# Antibody Fv design against a hydrophobic amino acid ABC transporter binding protein

The target is the hydrophobic amino acid ABC transporter periplasmic amino acid-binding protein from Gammaproteobacteria.

Target sequence: MSLKLKTMTLHVVIAGCMSMAFYAQADVKIGVAGPFTGPNATYGAQYWKGASQAVADINAAGGIKGEKIVLVQGDDACEPKQAVAVANRLVDEAKVSAVVGHFCSSSTMPASEVYDEAGILTITPARPTRRSPSAA

Starting Fv: VH: QVQLQQSAAELARPGASVKMSCKASGYTFTLYNMHWIKQRPGQGLEWIGYIDPYLGNTEYNQKFRDKTTLTADKSSSTAYMQLSSLTSEDSAVYYCARKYFSVQGLDYWGQGTLVTVSA VL: QAVVTQESALTTSPGETVTLTCRSSTGAVTDLDDANWVQEKPDHLFTGLIGGTSLRVPGVPARFSGSLIGDKAALTITGAQTEDEAIYFCALGSGGRLVFGGGTKLTVL

All structures and outcomes here are computed rather than measured, and each effect comes from comparing predicted interfaces. Numbering is sequential along each chain, with H: and L: marking the binder's heavy and light chains and target residues left unprefixed.

## Trial 1: L:Asp34Tyr/L:Gly95Ile

L:Asp34Tyr/L:Gly95Ile is a poorer predicted binder than the starting Fv, which serves as the reference. The mutations replace an acid in CDR-L1 with an aromatic ring and give a CDR-L3 glycine a branched hydrophobic side chain. Neither Fv docks in a reliable way, so there are no contacts to explain the difference.

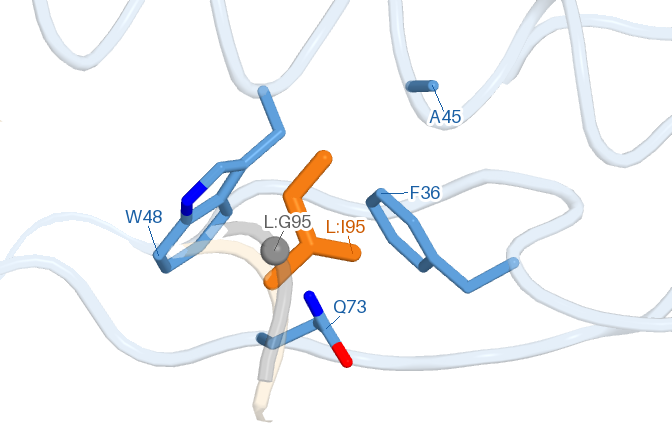
L:Gly95Ile near Phe36, Ala45, Trp48 and Gln73, with the old binder laid onto the new pose, the old residue in gray, the new in orange and the target's residues in blue. Only one of the repeated predictions is pictured each time, with dashes for its possible hydrogen bonds; a bond that most other predictions lack is treated as absent in the text.

## Trial 2: H:Leu55Phe/L:Gly95Ile

Combining H:Leu55Phe with L:Gly95Ile gives a poorer predicted binder than the reference. The CDR-H2 position stays hydrophobic but becomes larger and aromatic. The added nonpolar surface in these two loops does not settle the Fv on the target, and both mutations are dropped.

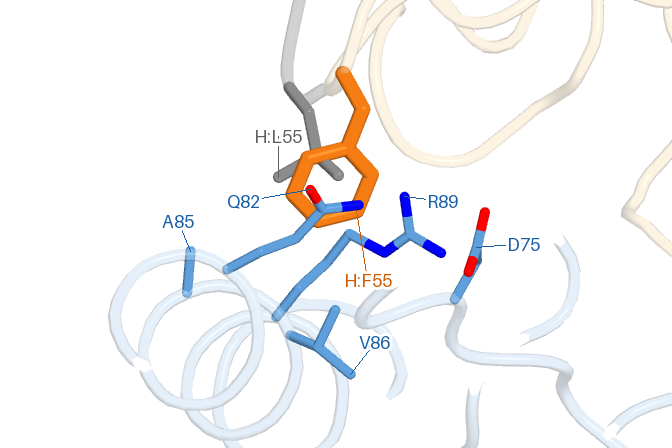
H:Leu55Phe with Gln82, Ala85, Val86 and Arg89 of the target.

## Trial 3: H:Asp52Arg/H:Leu55Phe

With H:Asp52Arg/H:Leu55Phe, the Fv is a poorer predicted binder. Both mutations lie in CDR-H2, where the arginine reverses a charge close to the new ring. The placement of the Fv remains uncertain, so the loss cannot be traced to any contact.

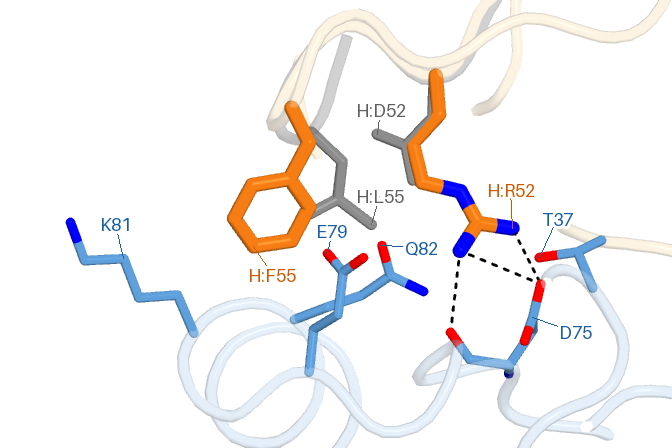
H:Asp52Arg/H:Leu55Phe near Thr37, Asp75, Glu79, Lys81 and Gln82, with the old binder laid onto the new pose.

## Trial 4: L:Asp31Gln/L:Gly95Tyr

The L:Asp31Gln/L:Gly95Tyr variant is a poorer predicted binder than the reference. Glutamine removes a negative charge from CDR-L1 while staying polar, and tyrosine puts a bulky ring in CDR-L3. No dependable pose emerges to show which of them matters.

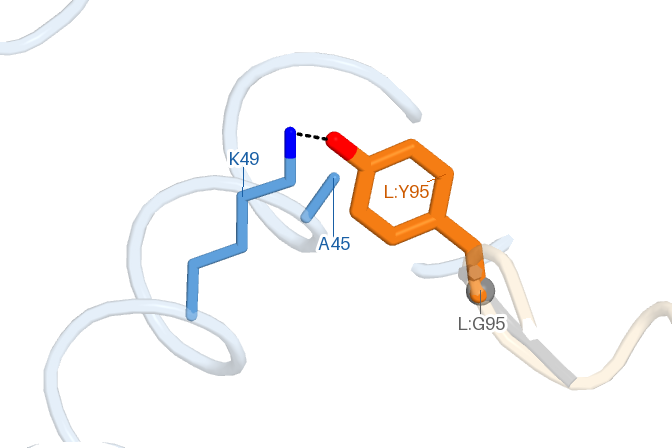
L:Gly95Tyr near Ala45 and Lys49, with the old binder laid onto the new pose.

## Trial 5: H:Leu55Val/L:Asp31Thr

H:Leu55Val/L:Asp31Thr yields a poorer predicted binder. Valine shortens the CDR-H2 side chain, and threonine neutralizes the same CDR-L1 acid as in trial 4. Here too the complex is too ill-defined to interpret, and the starting Fv remains the reference.

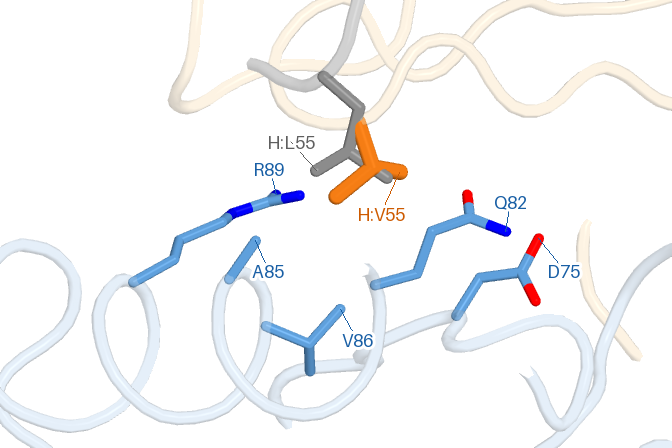
H:Leu55Val with Gln82, Ala85, Val86 and Arg89 of the target.

## Trial 6: L:Leu32Ile/L:Leu55Arg

Pairing L:Leu32Ile with L:Leu55Arg makes the Fv a poorer predicted binder. The first mutation only moves the branch point of a CDR-L1 side chain, while the second turns a hydrophobic CDR-L2 residue into a long, positive one. Without a trustworthy pose, the cause is unknown.

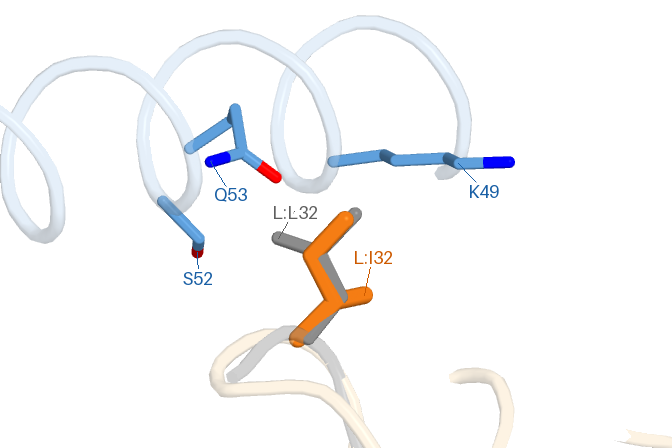
L:Leu32Ile near Lys49, Ser52 and Gln53, with the old binder laid onto the new pose.

## Trial 7: H:Lys99Leu/L:Gly95Ile

H:Lys99Leu/L:Gly95Ile is a far better predicted binder and becomes the reference. The Fv now takes up a well-defined position on the target. In it, L:Ile95 rests against Ala41, a small nonpolar helix residue that glycine would have no side chain to reach.

H:Leu99, at the base of CDR-H3, makes no consistent contact with the target. It may act indirectly, by shaping the loop or by removing a charge that is costly to bury. L:Ile95 did not produce a clear pose with its partners in trials 1 and 2, which hints that H:Leu99 matters. Neither mutation is tested alone, however, so the gain belongs to the pair.

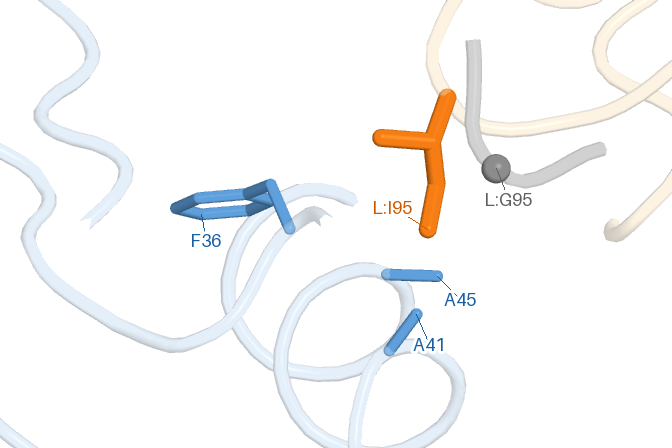
L:Gly95Ile near Phe36, Ala41 and Ala45, with the old binder laid onto the new pose.

## Trial 8: H:Leu31Tyr/L:Leu55Lys

Introducing H:Leu31Tyr/L:Leu55Lys gives a far poorer predicted binder than the new reference. Before the change, H:Leu31 in CDR-H1 lies against Val72 on a strand and Arg89, Glu93 and Ala94 on a helix. L:Leu55 only brushes Trp48, Ser52 and Ala56.

The variant loses its defined pose. Tyrosine may be too long and rigid for the space between strand and helix, and lysine may sit badly by a largely nonpolar patch. Either could account for the result, and both leucines stay.

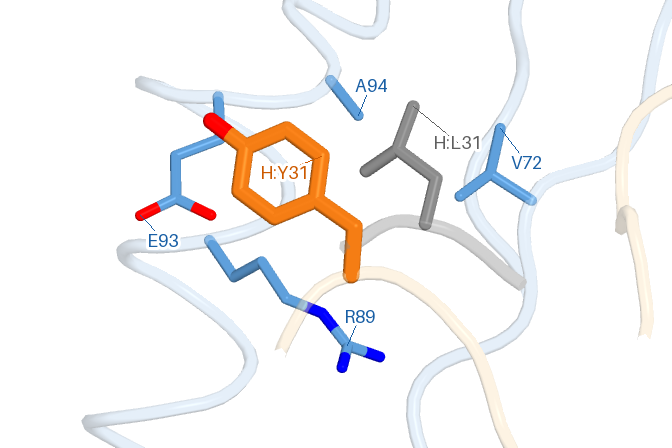
H:Leu31Tyr with Val72, Arg89, Glu93 and Ala94 of the target.

## Trial 9: H:Leu55Phe/L:Val29Ile

The Fv carrying H:Leu55Phe/L:Val29Ile is a far better predicted binder and takes over as the reference. H:Leu55 contacted Gln82, whereas H:Phe55 lies further along that helix, against Ala85, Val86 and Arg89. A flat ring plausibly suits the surface formed by two small hydrophobic residues and the aliphatic stem of an arginine. L:29, in CDR-L1, has no lasting target contact as either valine or isoleucine.

Other contacts shift too. L:Asp33 gains a backbone hydrogen bond with Lys49, while H:Asp52 loses its salt bridge to Arg89 and H:Leu31 no longer packs against Arg89 or Glu93. The ring is the more visible explanation for the gain, but an indirect effect of L:Ile29 cannot be excluded. H:Phe55 also appeared in the poorer variants of trials 2 and 3, so any benefit seems to depend on the rest of the Fv.

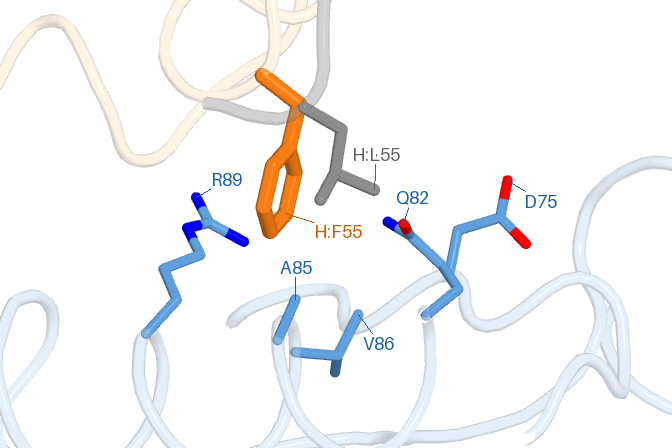
H:Leu55Phe with Gln82, Ala85, Val86 and Arg89 of the target.

## Trial 10: H:Tyr32Arg/H:Tyr100Ile

H:Tyr32Arg/H:Tyr100Ile leaves the Fv a far poorer predicted binder. In the reference, both tyrosines just graze a target strand, H:Tyr32 of CDR-H1 at Val70 and Leu71, and H:Tyr100 of CDR-H3 at Val70. After the mutations, the Fv no longer docks reliably.

Such light contacts hardly explain so large a loss. The rings may support the shape of the heavy-chain loops, or arginine may be unwelcome beside hydrophobic residues.

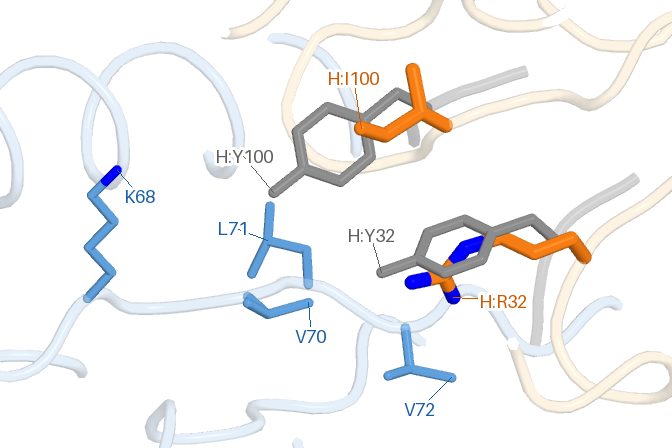
H:Tyr32Arg/H:Tyr100Ile with Lys68, Val70, Leu71 and Val72 of the target.

## Trial 11: H:Phe55Leu/L:Ile95Leu

H:Phe55Leu/L:Ile95Leu makes a poorer predicted binder, and the reference is unchanged. H:Leu55 returns to Gln82, giving up Ala85, Val86 and Arg89. L:Leu95 does not hold the contact with Ala41, which suggests that the branching of the side chain matters as well as its size.

The H:Asp52 salt bridge to Arg89 comes back, and the backbone hydrogen bond between L:Asp33 and Lys49 disappears. Since L:Ile29 is still present, those two changes in trial 9 probably follow the residue at H:55. The recovered salt bridge evidently does not make up for what is lost.

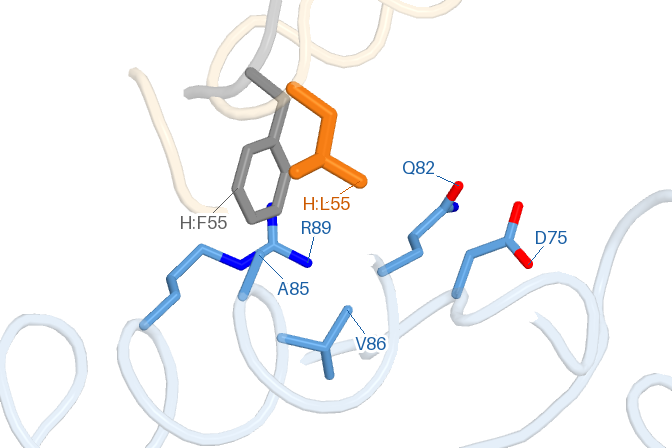
H:Phe55Leu with Gln82, Ala85, Val86 and Arg89 of the target.

## Trial 12: L:Asp34Gln/L:Gly52Tyr

With L:Asp34Gln/L:Gly52Tyr, the Fv is a far poorer predicted binder. L:Asp34 forms a salt bridge with Lys49 in the reference, and neutral glutamine cannot replace that charge pairing. L:Gly52 in CDR-L2 has no regular target contact, but a tyrosine there could crowd nearby loops or restrict the backbone. The pose becomes uncertain, and the share due to each mutation is unknown.

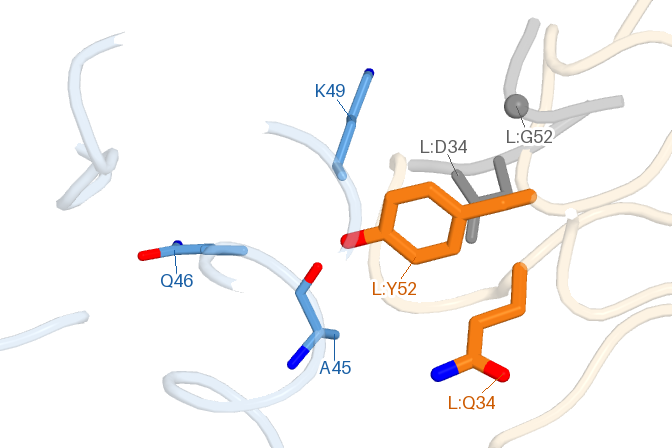
L:Asp34Gln/L:Gly52Tyr with Ala45, Gln46 and Lys49 of the target.

## Trial 13: H:Phe55Leu/L:Leu55Ile

The combination H:Phe55Leu/L:Leu55Ile is a far poorer predicted binder than the reference. It removes the ring that covers Ala85, Val86 and Arg89 and reshapes the CDR-L2 side chain that sits against Ser52. No clear pose survives.

Designs with H:Leu55 did dock in trials 7 and 11, so that reversion alone is unlikely to explain the collapse. L:Leu55 may be more sensitive to shape than its modest contact suggests.

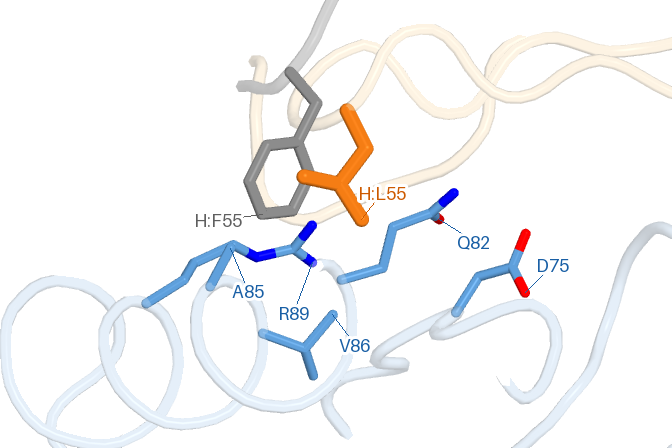
H:Phe55Leu with Gln82, Ala85, Val86 and Arg89 of the target.

## Trial 14: H:Tyr100Gly/L:Ile95Gly

H:Tyr100Gly/L:Ile95Gly produces a far poorer predicted binder. It strips away both the side chain that meets Ala41 and the ring that skims Val70, and the Fv loses its defined placement. Glycine also makes each CDR3 loop more flexible, which may add to the cost. The result fits a supporting role for H:Tyr100, as in trial 10, without isolating it.

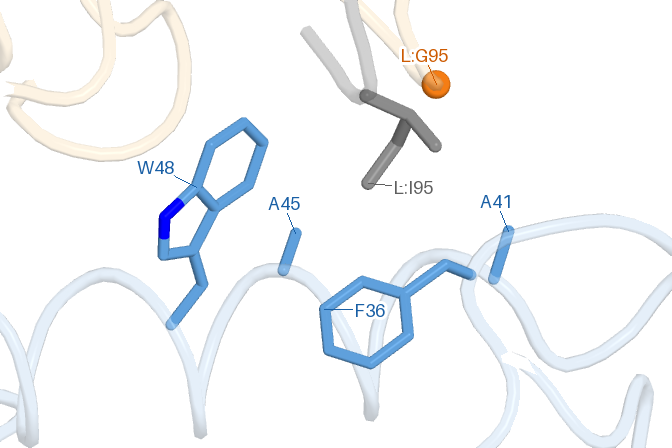
L:Ile95Gly near Phe36, Ala41, Ala45 and Trp48, with the variant laid onto the earlier design's pose.

## Trial 15: H:Phe101Trp/L:Asp33Gly

After H:Phe101Trp/L:Asp33Gly, the Fv is a far poorer predicted binder. In the reference, H:Phe101 of CDR-H3 nestles among Val32, Phe36, Trp48, Leu71, Val72 and Gln73 and makes a backbone hydrogen bond with Trp48. L:Asp33 has its backbone hydrogen bond with Lys49.

The variant has no reliable pose. Tryptophan may be too large for a pocket that phenylalanine already fills, and glycine may loosen CDR-L1 beside Lys49. Neither mutation is kept.

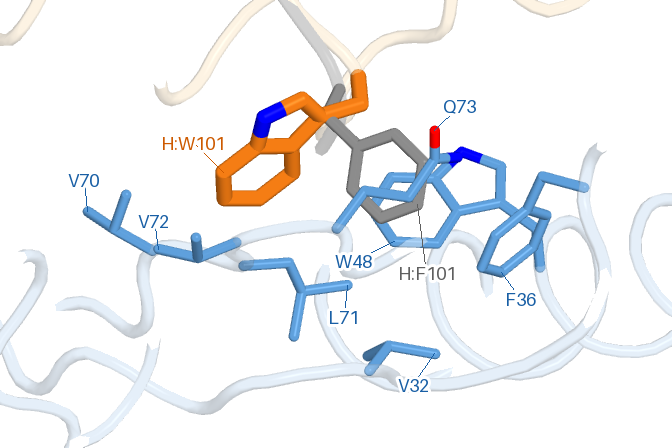
H:Phe101Trp with Val32, Phe36, Trp48, Leu71, Val72 and Gln73 of the target.

## The resulting design

The best design is the reference from trial 9, which carries H:Leu55Phe/H:Lys99Leu/L:Val29Ile/L:Gly95Ile. It has a confidently modelled interface and is a far better predicted binder than the starting Fv.

Final Fv: VH: QVQLQQSAAELARPGASVKMSCKASGYTFTLYNMHWIKQRPGQGLEWIGYIDPYFGNTEYNQKFRDKTTLTADKSSSTAYMQLSSLTSEDSAVYYCARLYFSVQGLDYWGQGTLVTVSA VL: QAVVTQESALTTSPGETVTLTCRSSTGAITDLDDANWVQEKPDHLFTGLIGGTSLRVPGVPARFSGSLIGDKAALTITGAQTEDEAIYFCALGSIGRLVFGGGTKLTVL

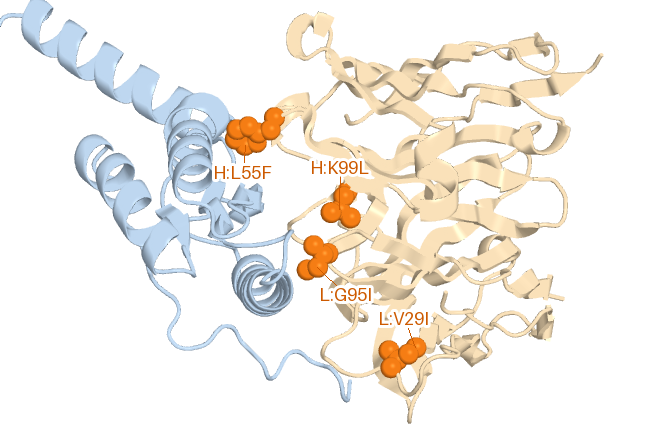
The whole final complex, with the target in pale blue, the binder in pale orange and the side chains that differ from the start as orange spheres.

## What this target wants from a binder

The predictions favor a phenylalanine at H:101, set in the mostly hydrophobic pocket around Val32, Phe36, Trp48 and Leu71. Polar neighbors frame it: H:Ser102 hydrogen bonds to the Leu71 backbone, H:Asn33 hydrogen bonds to Gln73, and H:Gln104 lies against Trp48.

On the helix bearing Arg89, they favor an aromatic ring at H:55 over Ala85 and Val86, even at the cost of the H:Asp52 salt bridge. H:Tyr54 packs against Arg89 and Glu93, H:Thr30 hydrogen bonds to both, and H:Leu31 meets Ala94. In the light chain, the favored residues are an acid at L:34 facing Lys49, with L:Asp33 alongside, isoleucine at L:95 against Ala41, and leucine at L:55 against Ser52. H:Leu99 and L:Ile29 are worth keeping too, although neither steadily touches the target.

Because every mutation came in a pair, the cautions are provisional. The predictions argue against larger rings at H:31 or H:101, bulk at L:52, a positive charge at L:55, and loss of the L:34 acid or the tyrosines at H:32 and H:100. Even exchanges between leucine and isoleucine at L:55 and L:95 appear in poorer predicted binders, so side-chain shape deserves as much care as hydrophobicity.